User: The target is a Roadblock/LAMTOR2 domain-containing protein from Deinococcales.

Target sequence: MDVRDILKDVAQIKGITAAAVVSLEGFVIESTSNGDAAVDLDFLGGVASSSATSAQSLIDAFGKGKMNHMMIEFDEGPVLMSTLGDFMLLTTLESAQDLGRVRFQLKKFLPQLSSALQA

Starting nanobody, numbered sequentially: QVQLVESGGGLVQAGGSLRLSCAASGFISDRIILHWYRQAPGKEREWVAAIYLDSGSTHYADSVKGRFTISRDNAKNTVYLQMNSLKPEDTAVYYCNVLEILRGGKVRSYWGQGTQVTVSA

Predicted starting complex, target first:
Amino acid sequence: MDVRDILKDVAQIKGITAAAVVSLEGFVIESTSNGDAAVDLDFLGGVASSSATSAQSLIDAFGKGKMNHMMIEFDEGPVLMSTLGDFMLLTTLESAQDLGRVRFQLKKFLPQLSSALQA
Amino acid sequence: QVQLVESGGGLVQAGGSLRLSCAASGFISDRIILHWYRQAPGKEREWVAAIYLDSGSTHYADSVKGRFTISRDNAKNTVYLQMNSLKPEDTAVYYCNVLEILRGGKVRSYWGQGTQVTVSA
């Protein structure tokens, strides 16, 4: 399956509103959404990249290796960022109540995305 | 075959300007993100600016915002980095990098050989 097909499957997980693969600099490689909401994924990608860099600096201070996941909870639902080697998967959720289930369901997609991104 | 050729580097006094060029050809996809990076001696490579070649959307690192402008010409196979108000801190080898997003979302990355920019006090 290619990256776009995998993202469509990710977006079908109940509670996900949008999904995107971004570069570490925050540039969108592929994206999909599950509704009419216009999400500025270029802006979100840039914020996620900056946030991940700051999070990695904190992790480095503790000597704990590499960031695997980061979640930022907003009033209007959370964003979950998951590392994919040289890329990140961003997912936006309708509600923080969905987070545990979504994280569990995402586990099988992360290796698929990593493999599909390799040319 | 993909080809990336940077040019336009040189020696310039602080406050001056240079325009870098990246001639980029041979891609099979029209989904291209072209980046400029720079690396000063003894430092890690730093991202500077990017342009999406399909939409023309541009993005800049905070350290260069307002001074540098990334653009493309009408031929669409050359991207420019206009560098104004140069500071000695801008001294580095500048690299063109292309992310080519292929059908299916596979990504290829290509690097140029770099061009030296030296800004004297």

Reply: Every structure and outcome here comes from computational prediction, not from an assay.

User: The first design is p.Ser109Arg, in the nanobody's CDR3, where serine has no steady contact with the target. Is it expected to keep, gain or lose binding?

Reply: It is likely to gain a great deal. Arg109 forms a salt bridge with target Glu25, and the nanobody's His35 now packs against that glutamate too. A long, positive side chain probably reaches an acidic spot that serine cannot. This design becomes the incumbent.

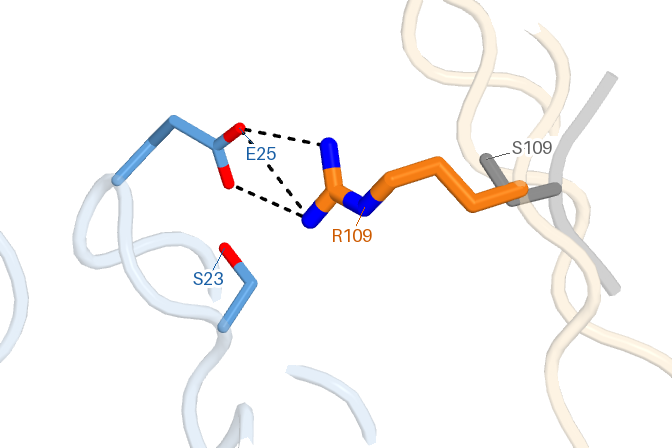
The p.Ser109Arg swap near target Ser23 and Glu25, with the old side chain gray, the new one orange and target residues blue. Dashes in these pictures mark polar contacts in a single prediction; the text follows the consensus of the predictions, so the two can differ.

User: Asn97, at the base of CDR3, only grazes target Glu25. Sort p.Asn97Ile into a bin: stronger, weaker or unchanged.

Reply: Weaker, by prediction. Ile97 has no lasting target contact, although the nanobody's His59 picks up target Asp42. A branched hydrocarbon may suit the surroundings of a carboxylate less well than a polar amide does. Asn97 stays.

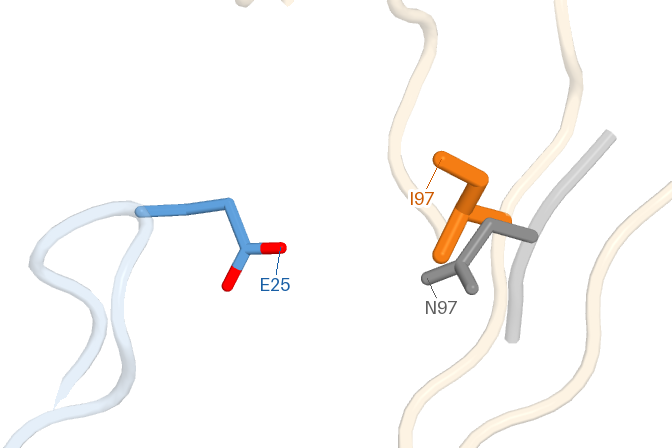
The p.Asn97Ile swap beside target Glu25.

User: In CDR2, Tyr52 rests on target Phe27, while Arg103 in CDR3 has no regular partner. Would dropping p.Tyr52Arg/p.Arg103Glu mean missing a better binder?

Reply: Yes, it is predicted to bind better, and both swaps enter the incumbent. Arg52 still lies against Phe27, as arginine's flat tip can on an aromatic ring, and Glu103 forms a salt bridge with target Arg4. The nanobody's Gly104 adds a backbone bond to Arg4 and its Val107 packs against target Leu117, while its Trp47 and Lys106 lose some packing. This comparison alone cannot credit either swap.

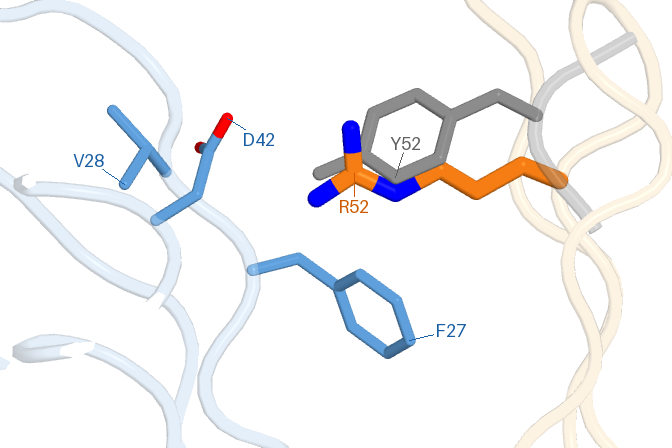
The p.Tyr52Arg swap with target Phe27, Val28 and Asp42.

User: Val107 in CDR3 nestles against target Ile29, Phe87 and Leu117, and bonds backbone to backbone with Leu117. Is p.Val107Glu a worse binder than the incumbent?

Reply: Yes, far worse in the prediction, which finds no reliable bound arrangement. Burying a charge among those hydrophobic side chains is probably too costly. Valine stays.

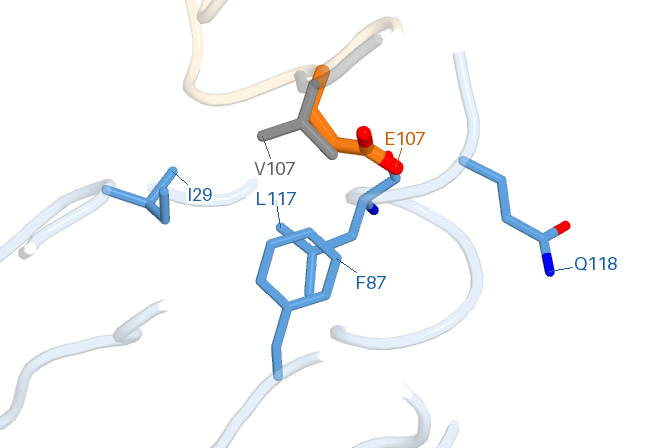
The p.Val107Glu swap with target Ile29, Phe87, Leu117 and Gln118.

User: The backbone of Gly104 in CDR3 hydrogen-bonds to those of target Val3 and Arg4. Should p.Gly104Pro keep, gain or lose binding?

Reply: It is expected to lose heavily, and the complex cannot be modelled with confidence. Proline has no backbone NH and restricts the loop's shape, so it probably disrupts a close approach that glycine allows. The incumbent stands.

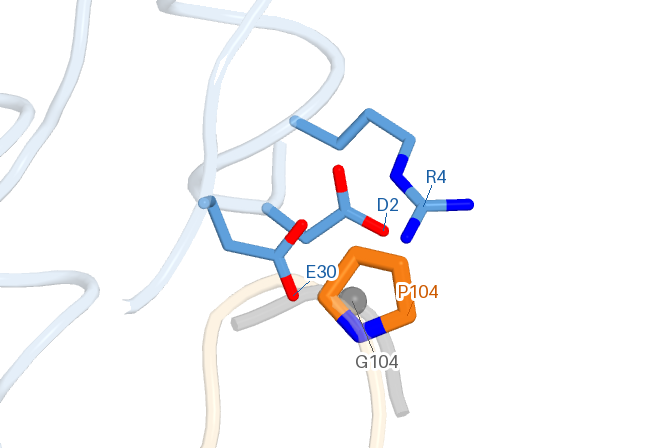
The p.Gly104Pro swap near target Asp2, Arg4 and Glu30.

User: Back to Val107, against target Ile29, Phe87 and Leu117. Which bin does p.Val107Phe go in?

Reply: Much weaker, as computed, again without a trustworthy placement on the target. Phenylalanine is hydrophobic but probably too bulky. Taken with the glutamate result, this suggests a pocket for something both small and nonpolar, so Val107 remains.

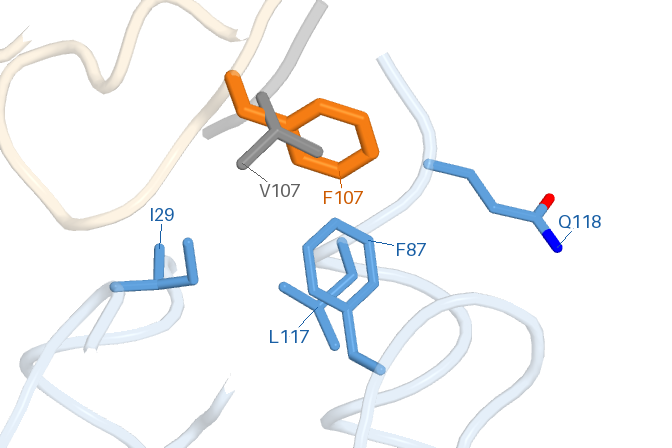
The p.Val107Phe swap with target Ile29, Phe87, Leu117 and Gln118.

User: In CDR3, Glu103 pairs with target Arg4, and Lys106 bonds to the backbone of target Gln118 and leans on Ala119. If I drop p.Glu103Arg/p.Lys106Arg, do I miss a better binder?

Reply: No, predicted binding is about the same, so neither swap is adopted. The salt bridge disappears, while Arg106 packs against Ala119 and bonds to its backbone. The nanobody's Arg108 also trades packing on Ala119 for a hydrogen bond. The swaps could each be neutral or could offset one another.

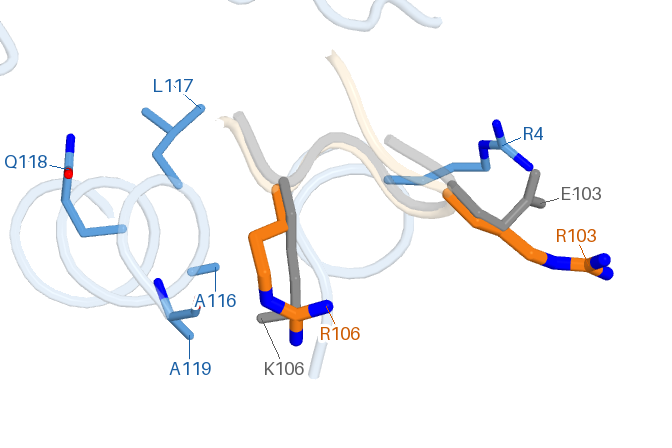
The p.Glu103Arg/p.Lys106Arg swaps with target Arg4 and Ala116 through Ala119.

User: Take p.Glu103Arg alone, replacing the partner of target Arg4. Is that a worse binder?

Reply: No, it is predicted to bind about the same, and Glu103 stays. Arg103 finds no steady partner, and the nanobody's Gly104 loses its bond to Arg4. Those contacts seem dispensable, which points to Arg52 as the main source of the earlier paired gain.

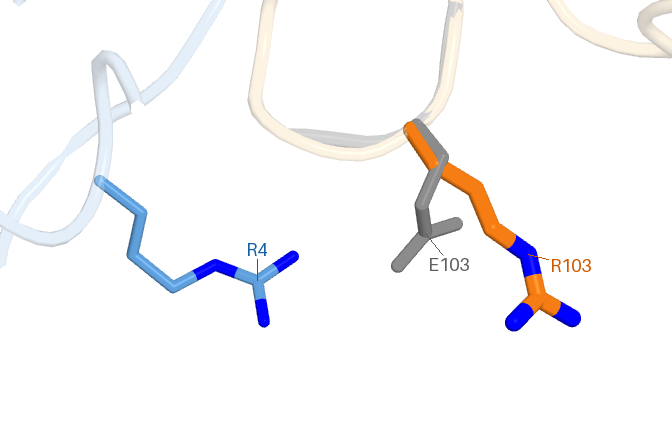
The p.Glu103Arg swap beside target Arg4.

User: And p.Lys106Arg alone, where lysine touches target Gln118 and Ala119: keep, gain or lose?

Reply: Likely to gain, making it the new incumbent. Arg106 packs against Ala119, but the bond to Gln118 goes, as does the packing of the nanobody's Arg108 on Ala119. These contacts do not explain the improvement, or why it is absent alongside Arg103.

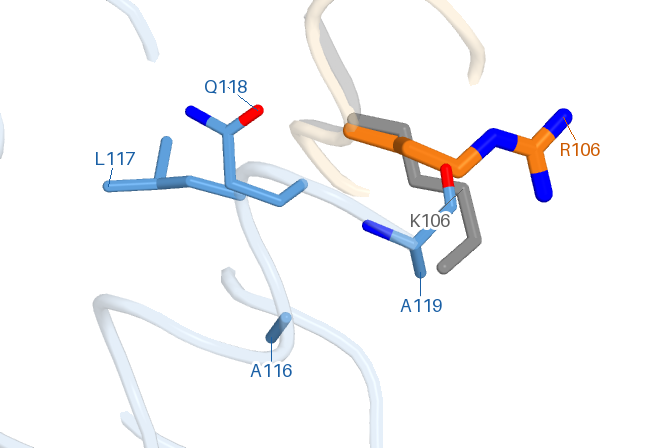
The p.Lys106Arg swap with target Ala116, Leu117, Gln118 and Ala119.

User: Leu53 in CDR2 makes no consistent target contact. Is p.Leu53Thr stronger, weaker or unchanged?

Reply: No change is predicted, so Leu53 is retained. Thr53 also stays clear of the target. Elsewhere, the nanobody's Arg52 gains a bond to the backbone of target Val28, while its Arg109 loses the bridge to target Glu25, among other shifts that appear to balance out.

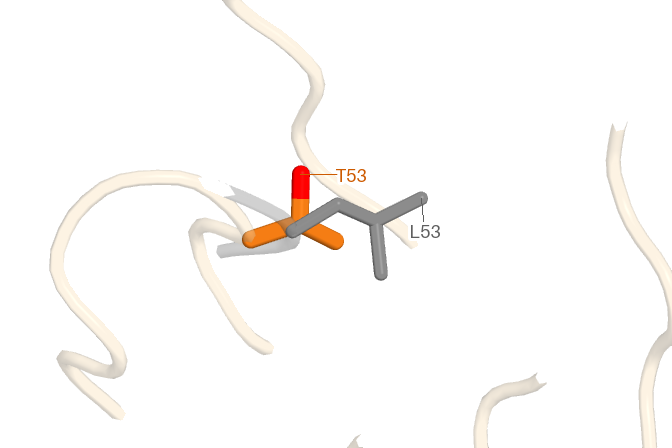
The p.Leu53Thr swap, with no target residue close enough to draw.

User: Returning to Gly104 and its backbone bonds to target Val3 and Arg4, would skipping p.Gly104Leu cost me a better binder?

Reply: No, drop it, because predicted binding falls sharply. Leu104 keeps the Val3 bond and touches target Asp2, but loses Arg4. The nanobody's Arg52 also loses a salt bridge to target Asp42, and its Val107 slips off target Ile29. With proline failing too, this turn probably needs glycine's small size and backbone freedom.

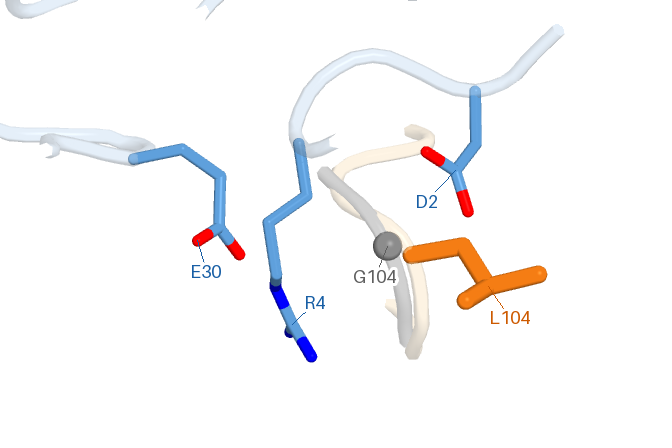
The p.Gly104Leu swap near target Asp2, Arg4 and Glu30.

User: Arg31 in CDR1 pairs with target Glu30 and bonds to the backbone of Ile29. Leu99 in CDR3 sits against target Phe87. Does p.Arg31Leu/p.Leu99Arg bind worse than the incumbent?

Reply: Yes, it is predicted to be far worse, with no dependable model of the complex. Leu31 cannot make arginine's polar contacts, and Arg99 brings charge to a hydrophobic contact. Either or both could be responsible, and neither is kept.

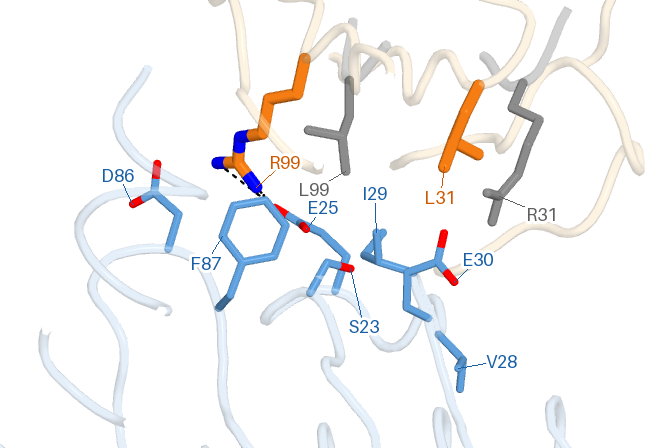
The p.Arg31Leu/p.Leu99Arg swaps with nearby target residues, including Ile29, Glu30 and Phe87.

User: Ser57 in CDR2 has no stable hold on the target. What is expected of p.Ser57Thr: keeping, gaining or losing binding?

Reply: A gain is likely, and this becomes the incumbent. Thr57 packs against target Phe27, plausibly through its extra methyl group. The nanobody's His59 reaches target Gly26 and its Arg52 bonds to target Val28. Meanwhile, its His35 leaves Phe27, its Val107 leaves target Ile29 and its Arg109 loses the Glu25 bridge. Most of these shifts also accompany the neutral p.Leu53Thr, so the new packing is the likelier explanation.

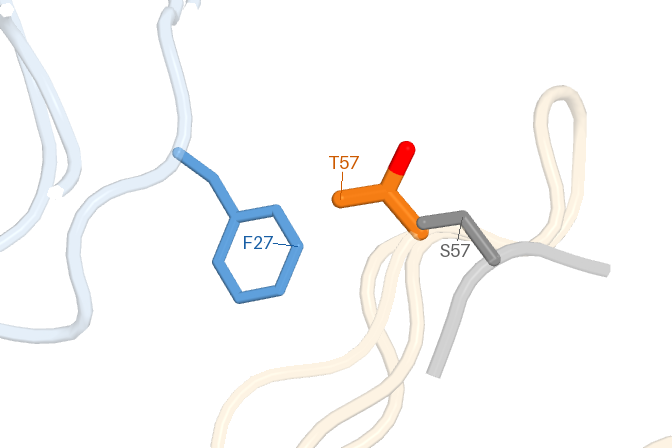
The p.Ser57Thr swap beside target Phe27.

User: Ile32 in CDR1 does not steadily touch the target. Which bin for p.Ile32Leu?

Reply: No change in predicted binding. Leu32 makes no contact either, and exchanging similar hydrophobic residues off the contact surface probably matters little. Ile32 stays.

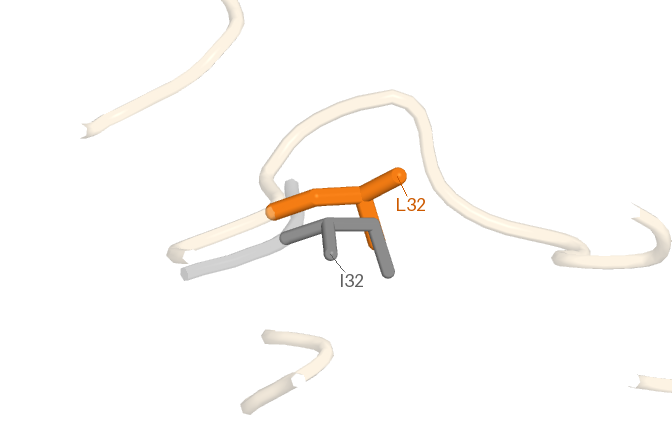
The p.Ile32Leu swap, with no target residue within drawing range.

User: Neither Leu34 in CDR1 nor Thr58 in CDR2 has a lasting target contact. Would leaving out p.Leu34Arg/p.Thr58Ala mean missing a better binder?

Reply: No, predicted binding declines, so the incumbent holds. Neither new residue engages the target, leaving the contacts uninformative. Position 34 usually faces a nanobody's core, where arginine could disturb the fold, but this pair does not separate the swaps.

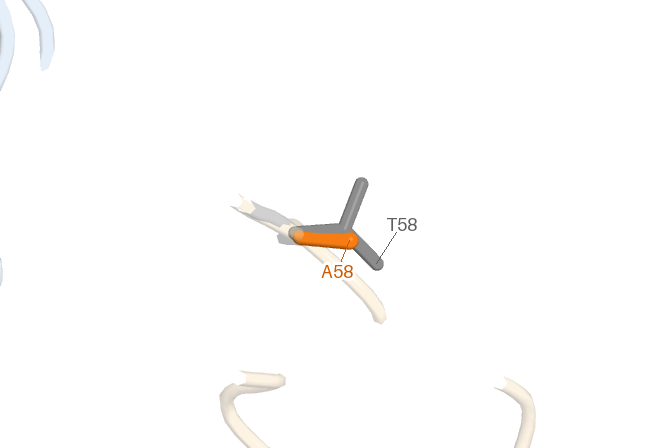
The p.Thr58Ala swap, with no target residue near enough to show.

User: Is p.Thr58Ala by itself, at that same noncontacting position, a worse binder?

Reply: No, it is computed to bind about the same and is not carried forward. Ala58 stays off the target, though its neighbor Thr57 stops packing on target Phe27, so that contact may not fully explain Thr57's benefit. The result implicates Arg34 in the pair's decline.

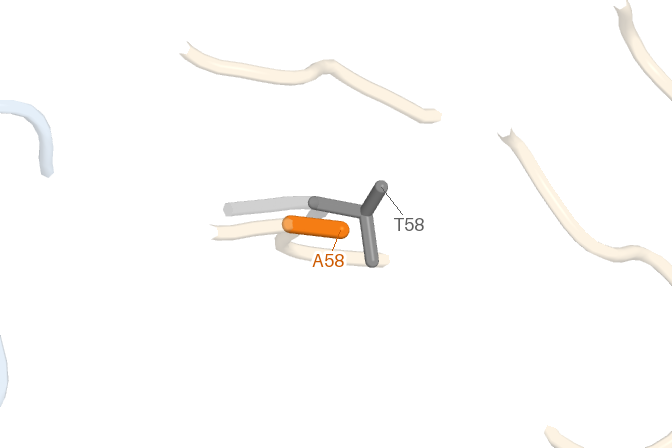
The p.Thr58Ala swap alone, with no target residue close enough to draw.

User: In the incumbent, Arg109 now just brushes target Phe87. Is p.Arg109Glu expected to keep, gain or lose binding?

Reply: It is likely to lose. Glu109 has no steady partner, and the nanobody's Tyr37 loses its hydrogen bond to target Glu25, although its His35 gains one. With target Glu25 and Asp86 in the vicinity, positive charge probably helps even without a fixed salt bridge. That fits arginine beating both serine and glutamate, and Arg109 stays.

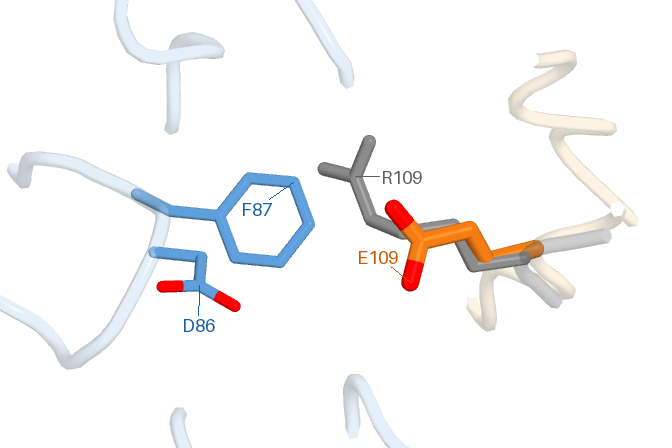
The p.Arg109Glu swap near target Asp86 and Phe87.

User: Gly105 in CDR3 hydrogen-bonds through its backbone to target Glu30. Sort p.Gly105Ala: stronger, weaker or unchanged?

Reply: Weaker, according to the prediction. Ala105 touches target Val3, but the Glu30 bond is gone. The nanobody's Arg31 also loses its bridge to Glu30, and its Gly104 loses the bond to target Arg4. Even a methyl group seems to displace this turn, and extra packing at the target's C-terminus does not compensate. Glycine stays.

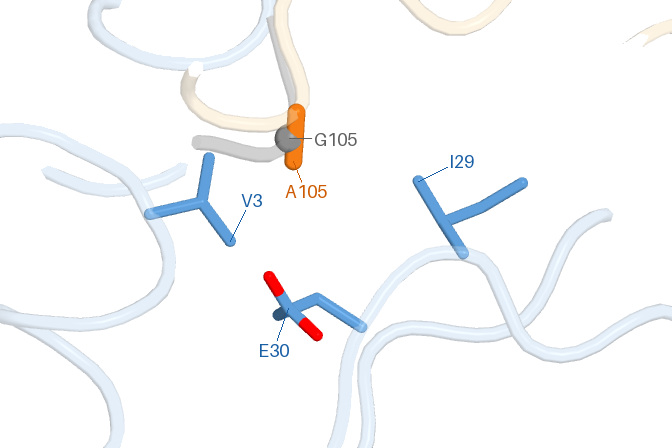
The p.Gly105Ala swap with target Val3, Ile29 and Glu30.

User: Which design is best overall?

Reply: The incumbent, p.Tyr52Arg/p.Ser57Thr/p.Arg103Glu/p.Lys106Arg/p.Ser109Arg. It has a confidently modelled interface and is predicted to bind far better than the starting nanobody.

Its sequence is: QVQLVESGGGLVQAGGSLRLSCAASGFISDRIILHWYRQAPGKEREWVAAIRLDSGTTHYADSVKGRFTISRDNAKNTVYLQMNSLKPEDTAVYYCNVLEILEGGRVRRYWGQGTQVTVSA

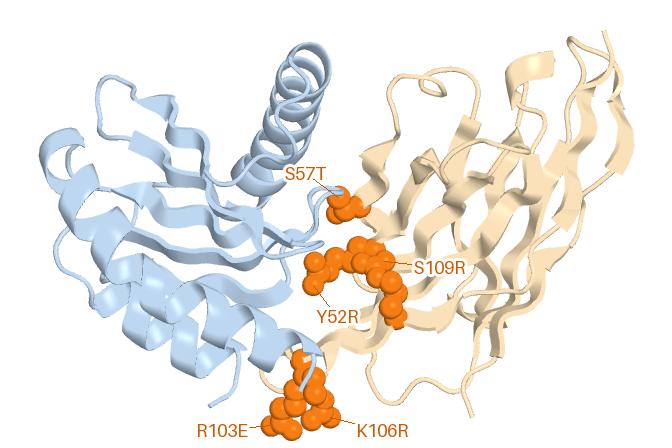
The whole final complex, with the target pale blue, the nanobody pale orange and side chains that differ from the start as orange spheres.

User: What does this target want from a binder?

Reply: The predictions favor surrounding target Phe27 with packing side chains, here the nanobody's Ile33, Ala50, Arg52, Thr57 and His59. Target Glu25 is met by the nanobody's His35, Tyr37 and Trp47, with polar Asn97 and positive Arg109 preferred nearby. The nanobody's Arg31 supplies a countercharge for target Glu30, though its separate importance is untested.

In CDR3, they favor hydrophobic Leu99, Ile101 and compact Val107 against the patch formed by target Ile29, Phe87 and Leu117. Glycines at nanobody positions 104 and 105 let the backbone bond to target Val3, Arg4 and Glu30, and arginine at 106 suits the target's C-terminal Ala119. Nanobody positions 32, 53, 58 and 103 tolerate the alternatives tried.

They argue against charge or bulk at nanobody position 107, replacing either turn glycine, an acid at 109, isoleucine at 97, the Leu31 and Arg99 combination, and probably charge at 34.